Shaping a minibinder for a YcaO domain protein

The target is a YcaO domain-containing protein from Nitrobacteraceae, possibly just one domain of it, and the starting design is a helical minibinder of 74 residues. Every structure and outcome here is a computed prediction, untested by experiment.

Target sequence: MHRAKKNVEELEAIGLQRLRMRPGCRGVSCLTLTLDDDGEWSLVPYGLGSSDGDLIRRAALAVSHQMHDEFDLIADT

Starting design: DYIRYLFENIVALFRFLDEDRQERFLYNISISDLKDLRSLVSEVLKSMSKKNSKEYLRYRRMAKIFKHVLEERA

Predicted starting complex, target first:
């Protein structure tokens, strides 16, 4: 099984589109890719304003987890 | 150099703040200083060799947050 290779910007765009489809997350406009100490990427929101931050953070983690089954982050360019 | 000192303190502080608190903290910084911080982080990013490293993506995120806050305050 081959996962599609995507760069940082592509993963951010795909993740934002998916996140905005989830309940309570339509207003989210800002998502960035981060790496943890193990080199695992995730998509983290910012610019939430008066939005429900906890709901959106949990949804973003779920989207990131789902995307790990579908995509690999391309190595450094 | 005052802006680099300020930047280093923000980098350290942001490790302990979620995004809402990070953004709220930036409202305490003058618009002029925040513009200088955005310019500084842009220079740091250009100097880094590993574009997908943890540190690069961390500074890239900070740059986007600085830009976002500047746009809100405009």
């Amino acid at each position: 099984m081959h996962r599609a290779k995507k760069n940082v910007e592509e993963l951010e765009a795909i993740g934002l589109q998916r996140l905005r489809m989830r309940p309570g997350c339509r207003g989210v406009s800002c998502l960035t890719l981060t790496l943890d100490d193990d080199g695992e990427w995730s998509l983290v929101p910012y610019g939430l304003g008066s939005s429900d931050g906890d709901l959106i953070r949990r949804a973003a983690l779920a989207v990131s987890h789902q995307m790990h089954d579908e995509f690999d982050l391309i190595a450094d360019t | 150099d005052y802006i680099r000192y300020l930047f280093e303190n923000i980098v350290a502080l942001f490790r302990f703040l979620d995004e809402d608190r990070q953004e709220r903290f930036l409202y305490n910084i003058s618009i002029s200083d925040l513009k200088d911080l955005r310019s500084l982080v842009s220079e740091v990013l250009k100097s880094m060799s590993k574009k997908n490293s943890k540190e690069y993506l961390r500074y890239r995120r900070m740059a986007k947050i600085f830009k976002h806050v500047l746009e809100e305050r405009a």

The binder lays helix 4 across the target's strands. Along that helix, Leu57 meets target Val8 and Leu35, Arg61 hydrogen-bonds to target Thr32, and Lys64, Ile65 and His68 gather around target Tyr46. Binder Lys54 forms a salt bridge with target Asp37, as binder Arg60 does with target Glu9 and Glu12. On one flank, the binder's Asp18, Glu19 and Asp20 pair with target Arg57. On the other, the loop carrying binder Asn52 runs beside the target's tail at Ile74 and Asp76.

Each step mutates the current lead, the best design so far, and is compared with it.

Step 1. What happens when D18E and E19D swap neighboring acids at the start of helix 2? Result: the variant is a poorer predicted binder. Both positions lose their salt bridges to target Arg57, and the shorter Asp19 no longer reaches target Tyr46 or Leu48. The net charge is unchanged, which suggests that the placement of each acid matters.

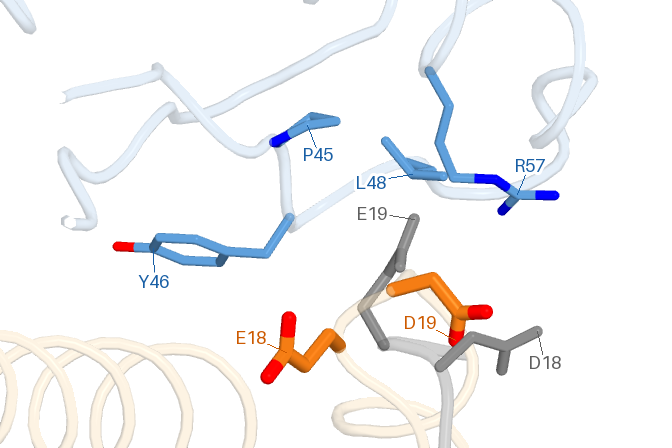
D18E and E19D near target Tyr46, Leu48 and Arg57, with old side chains in gray, new ones in orange and target residues in blue. Each close-up shows one of several predicted models, with close polar atoms joined by dashes; the text counts only contacts that most of the models share.

Step 2. How does H68F, on helix 4, fare? Result: the calculation sees little difference, so the lead stays. Phenylalanine keeps the histidine's contacts with target Tyr46 and Gly47 and adds Cys30. Either ring seems able to cover this patch.

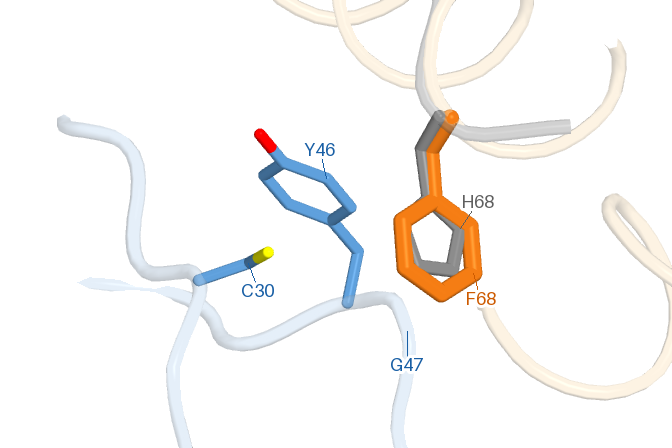
H68F beside target Cys30, Tyr46 and Gly47.

Step 3. What do E19F, S53D, K54L and L57A do together? Result: they are strongly disfavored by the calculation. No reliable binding arrangement emerges, so only the old contacts offer clues. The mutations remove the charges that paired with target Arg57 and Asp37, and shrink the leucine that covered target Val8 and Leu35. Any of these could contribute.

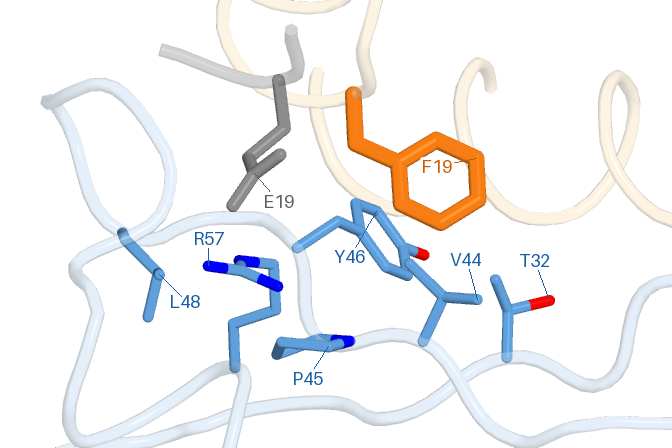
E19F with target Val44, Tyr46, Leu48 and Arg57.

Step 4. What comes of R61T, in the middle of helix 4? Result: predicted binding is about level, and the lead is unchanged. Threonine gives up the arginine's reach to target Val44, Pro45 and Tyr46 but still hydrogen-bonds to Thr32. Binder Glu19 picks up target Val44 while losing its salt bridge. The arginine's length appears dispensable.

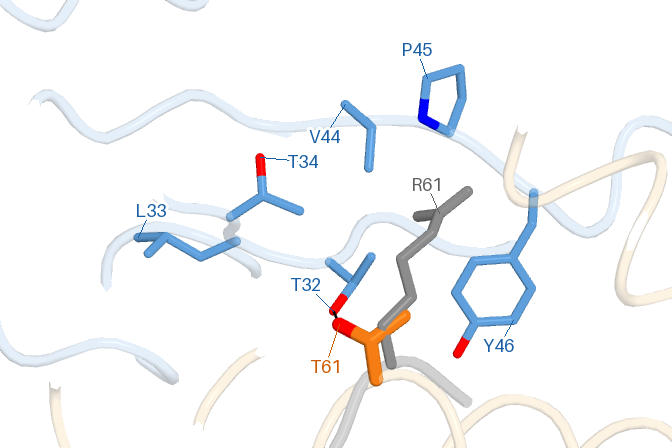
R61T among target Thr32, Val44, Pro45 and Tyr46.

Step 5. How does the design respond to S53T with R61H? Result: it becomes a much poorer predicted binder. Position 53 only grazes target Leu35, before and after. His61 rests against target Thr32 without a hydrogen bond and also loses the arginine's bonds to the backbone of Val44 and Pro45. Since Thr61 kept the Thr32 bond and held level, that bond may matter, though the histidine is not tested alone.

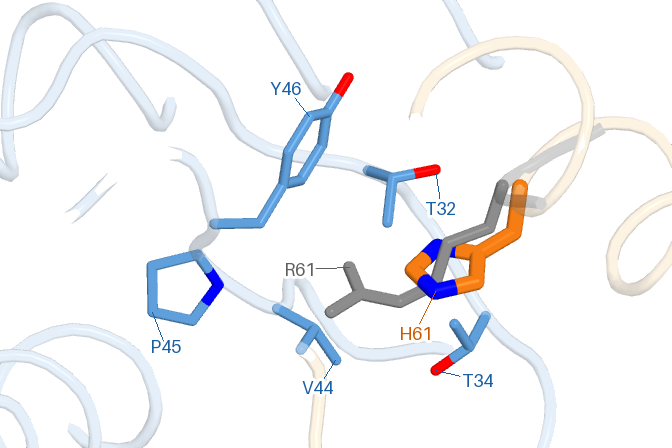
R61H near target Thr32, Val44 and Tyr46.

Step 6. What about E23L with R61K? Result: the calculation disfavors the pair. On helix 2, leucine cannot make the glutamate's hydrogen bond to the backbone of target Gly47. Lys61 lies against target Thr32 and Thr34 but makes none of the arginine's hydrogen bonds. Keeping the positive charge does not seem to make up for these losses.

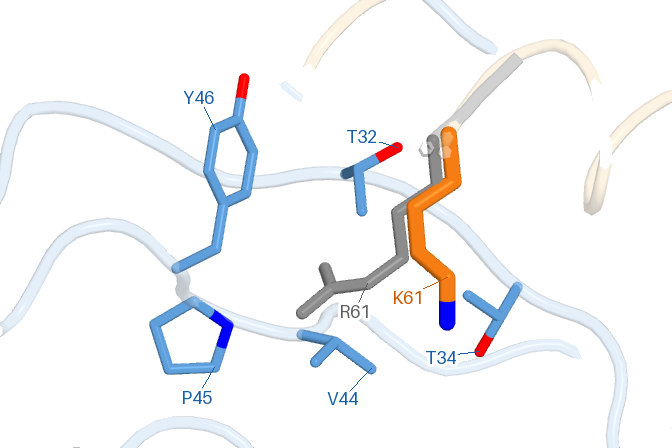
R61K with target Thr32, Thr34, Val44 and Tyr46.

Step 7. Where do E19D, S53E, K54E and K64L take the design? Result: to a poorer predicted binder. Asp19 keeps the salt bridge to target Arg57 this time but loses Leu48, and Leu64 holds target Tyr46 while letting go of Thr32. Glu54 breaks the bridge to target Asp37. Adding acids at 53 and 54, near the target's Asp36 and Asp37, plausibly brings repulsion.

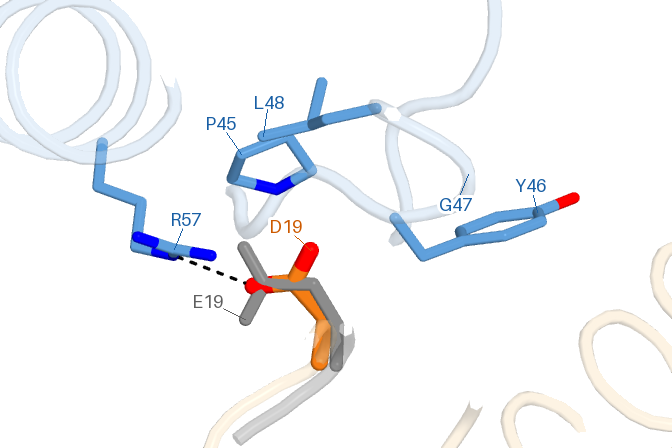
E19D beside target Tyr46, Leu48 and Arg57.

Step 8. What is the effect of E19Y, K54T, L57M and R60D? Result: the set is heavily disfavored by the calculation. The binder finds no convincing placement. Arg60 had paired with target Glu9 and Glu12, which an aspartate would be expected to repel, and the charges facing target Arg57 and Asp37 from positions 19 and 54 also go. The individual effects cannot be separated.

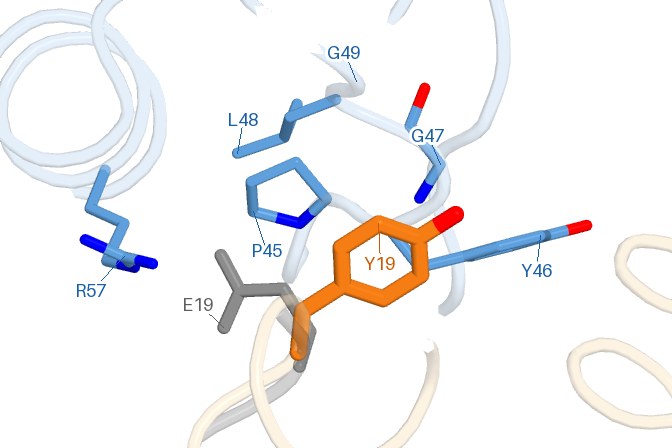
E19Y near target Tyr46, Leu48 and Arg57, with the variant laid onto the earlier design's pose.

Step 9. How do E23D, K54G, L57F and R61H fare as a group? Result: this is a far poorer predicted binder. Phe57 adds target Leu33 to its neighbors, but Asp23 loses the hydrogen bond to target Gly47, Gly54 the salt bridge to target Asp37, and His61 the hydrogen bond to target Thr32. Glycine also tends to destabilize helices. These costs may outweigh any benefit from the larger ring.

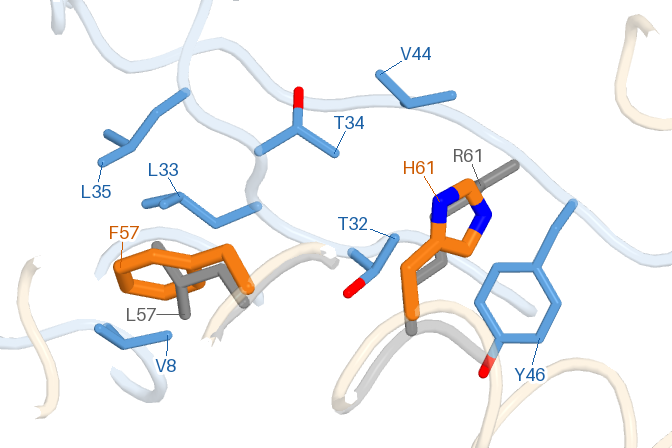
R61H and L57F against target Val8, Thr32, Leu33 and Leu35.

Step 10. What does N52L do in the loop before helix 4? Result: it gives a better predicted binder, which becomes the current lead. Asn52 made hydrogen bonds with target Ile74 and Asp76, whereas leucine settles against Leu73 and Ala75. As the only mutation, it earns the credit, probably because this nonpolar stretch of the tail rewards hydrophobic cover.

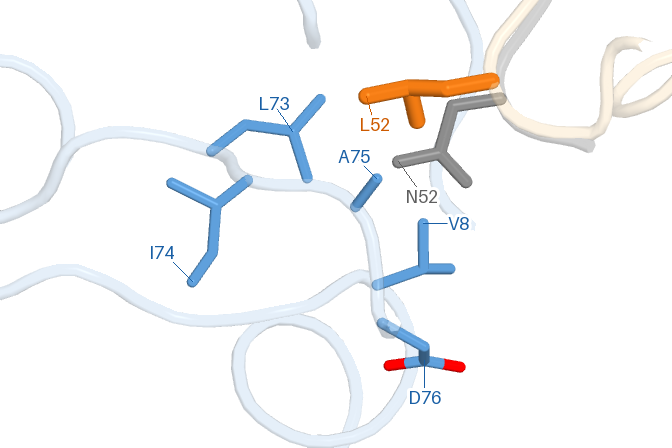
N52L beside target Leu73, Ile74, Ala75 and Asp76.

Step 11. What follows from E23Q, S53K, K64S and I65Y? Result: the calculation strongly disfavors them. There is no dependable model of the complex to inspect. Positions 64 and 65 both leaned on target Tyr46, so shrinking one and enlarging the other may spoil that fit, but the other mutations could share the blame.

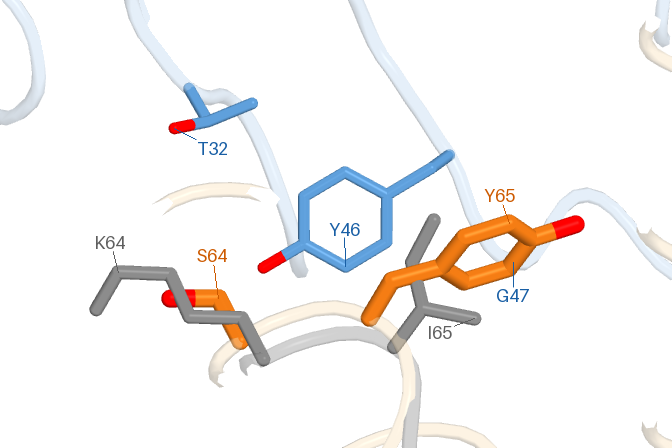
K64S and I65Y near target Thr32, Tyr46 and Gly47.

Step 12. How does L26A combine with R61T? Result: the pair is favored by the calculation and carried forward. Position 26, on helix 2, has no lasting contact with the target in either form. Thr61 again keeps the hydrogen bond to target Thr32. Binder Lys64 trades target Tyr46 for a salt bridge with Glu12, while binder Glu19 leaves target Arg57 and gains Val44. R61T alone was neutral on the starting design, so the gain may depend on Ala26 or the Leu52 background.

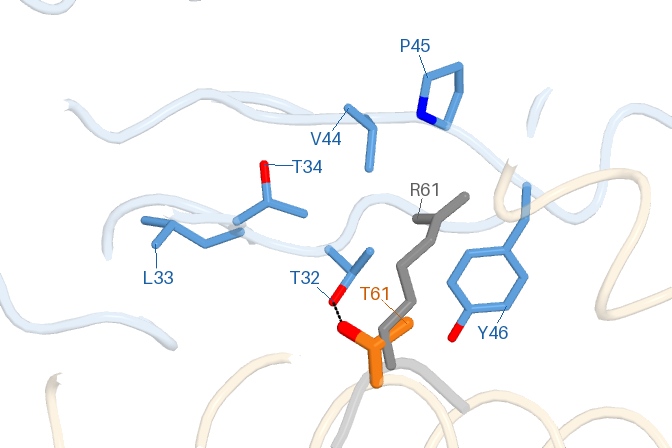
R61T with target Thr32, Thr34, Val44 and Tyr46.

Step 13. What happens with Y5T, E19A, S49P and L52V? Result: the variant is a better predicted binder and takes over as the current lead. Val52 releases target Leu73 and Ile74, keeps Ala75 and reaches Val8, while its backbone hydrogen-bonds to that of Ala75. Valine's liking for extended backbones may suit this pairing. Binder Leu57 spreads onto target Leu33 and Thr34, and Ala19 still touches target Tyr46. Thr5 and Pro49 stay off the interface, though proline might stiffen the loop. No single mutation can claim the gain.

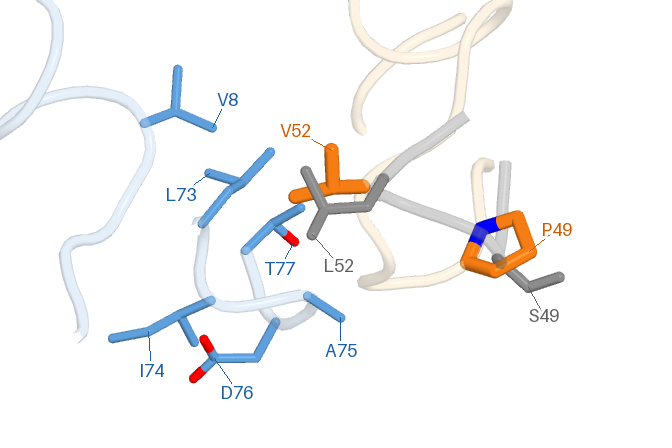
L52V and S49P near target Val8, Leu73, Ile74 and Ala75.

Step 14. What does K64V do on helix 4? Result: it makes a much poorer predicted binder. By now the lysine forms a salt bridge with target Glu12 and a hydrogen bond to the backbone of Leu31. Valine can do neither and instead sits against target Cys30 and Thr32, while binder Val52 and His68 lose hold of target Val8 and Tyr46, respectively. The site appears to need a long, positive side chain.

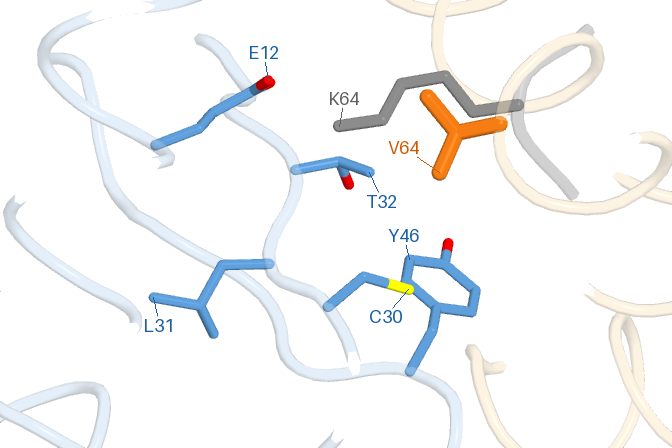
K64V among target Glu12, Cys30, Leu31 and Thr32.

Step 15. How do D18V and Y56F fare? Result: the calculation is largely indifferent, and neither is kept. Position 18 now only brushes target Arg57, whether it is aspartate or valine. Phe56 loses the tyrosine's contact with target Thr77. Both positions look peripheral in this design.

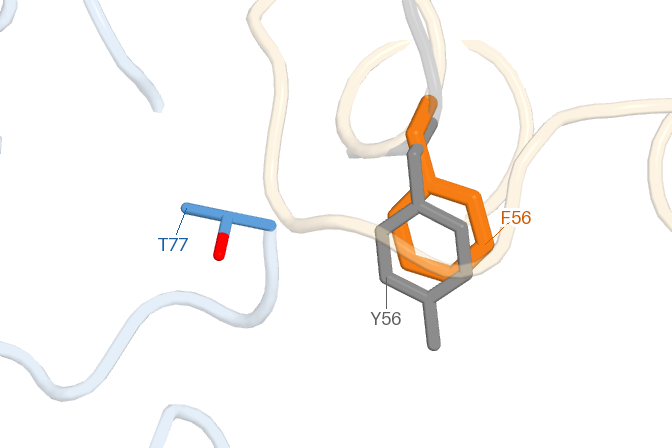
Y56F beside target Thr77.

Step 16. What comes of L6D, A26L, V52L and H68F? Result: the combination is sharply disfavored by the calculation. The binder shifts on the target. Leu52 regains target Leu73 and Ile74 but loses Val8 and the backbone bond to Ala75, and Phe68 moves from target Cys30 and Tyr46 to Ser29. Positions 6 and 26 stay clear of the target, although an aspartate replacing leucine in helix 1 could unsettle the binder's fold. Leu52 and Phe68 were each acceptable earlier, so context probably matters.

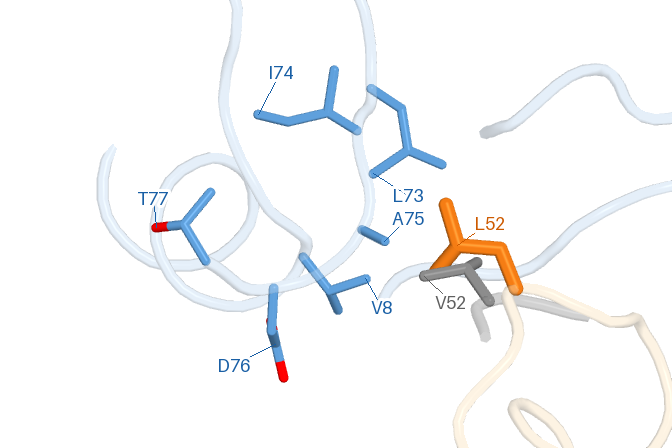
V52L with target Val8, Leu73, Ile74 and Ala75.

Step 17. What does E23D do by itself? Result: predicted binding is essentially unchanged, and the lead stands. The shorter acid stays against target Tyr46 but loses the hydrogen bond to Gly47. Binder Asp20 now bonds to the backbone of target Gly47 and Leu48, which may compensate.

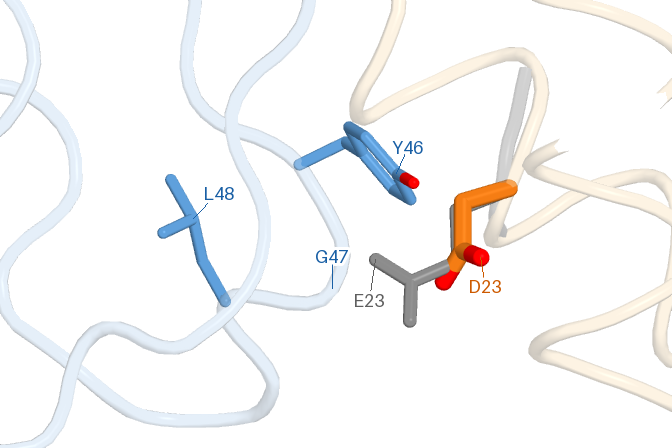
E23D near target Tyr46, Gly47 and Leu48.

Step 18. And R38H, on helix 3? Result: the calculation has no real preference, so it is not adopted. Neither side chain makes a lasting contact with the target, which fits the lack of effect.

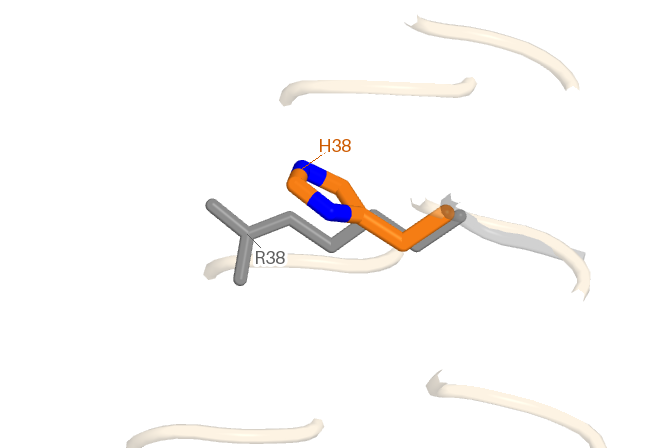
R38H, with no target residue close enough to be drawn.

The best design overall comes from step 13. It carries Y5T, E19A, L26A, S49P, N52V and R61T, and is a far better predicted binder than the start, with a confidently modelled interface.

Final design: DYIRTLFENIVALFRFLDADRQERFAYNISISDLKDLRSLVSEVLKSMPKKVSKEYLRYRTMAKIFKHVLEERA

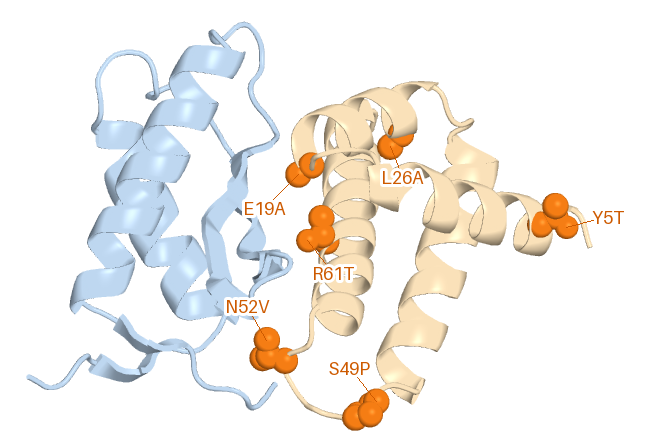
The final complex, with the target in pale blue, the binder in pale orange and side chains that differ from the start as orange spheres.

So what does this target want? The predictions favor a helix laid across its strands, with a hydrophobic anchor at one end. Binder Leu57 covers target Val8 and Leu33 through Leu35, while a nonpolar residue at 52, valine in the best design, meets the target's tail at Ala75. Position 61 appears to need a hydrogen bond to target Thr32, and threonine is enough. Binder Ile65, His68 and a small Ala19 surround target Tyr46.

Around this core, the predictions favor complementary charges: binder Lys54 for target Asp37, Arg60 for target Glu9 and Glu12, Lys64 for target Glu12, and Asp20 for target Arg57. An acid at binder position 20 or 23 can also engage the backbone of target Gly47.

The clearest thing to avoid is replacing Lys64 with a short nonpolar residue. Acids at 54 or 60, aromatic rings at 19, and histidine or lysine at 61 also appear only in disfavored designs, though always alongside other mutations, so those warnings are less certain.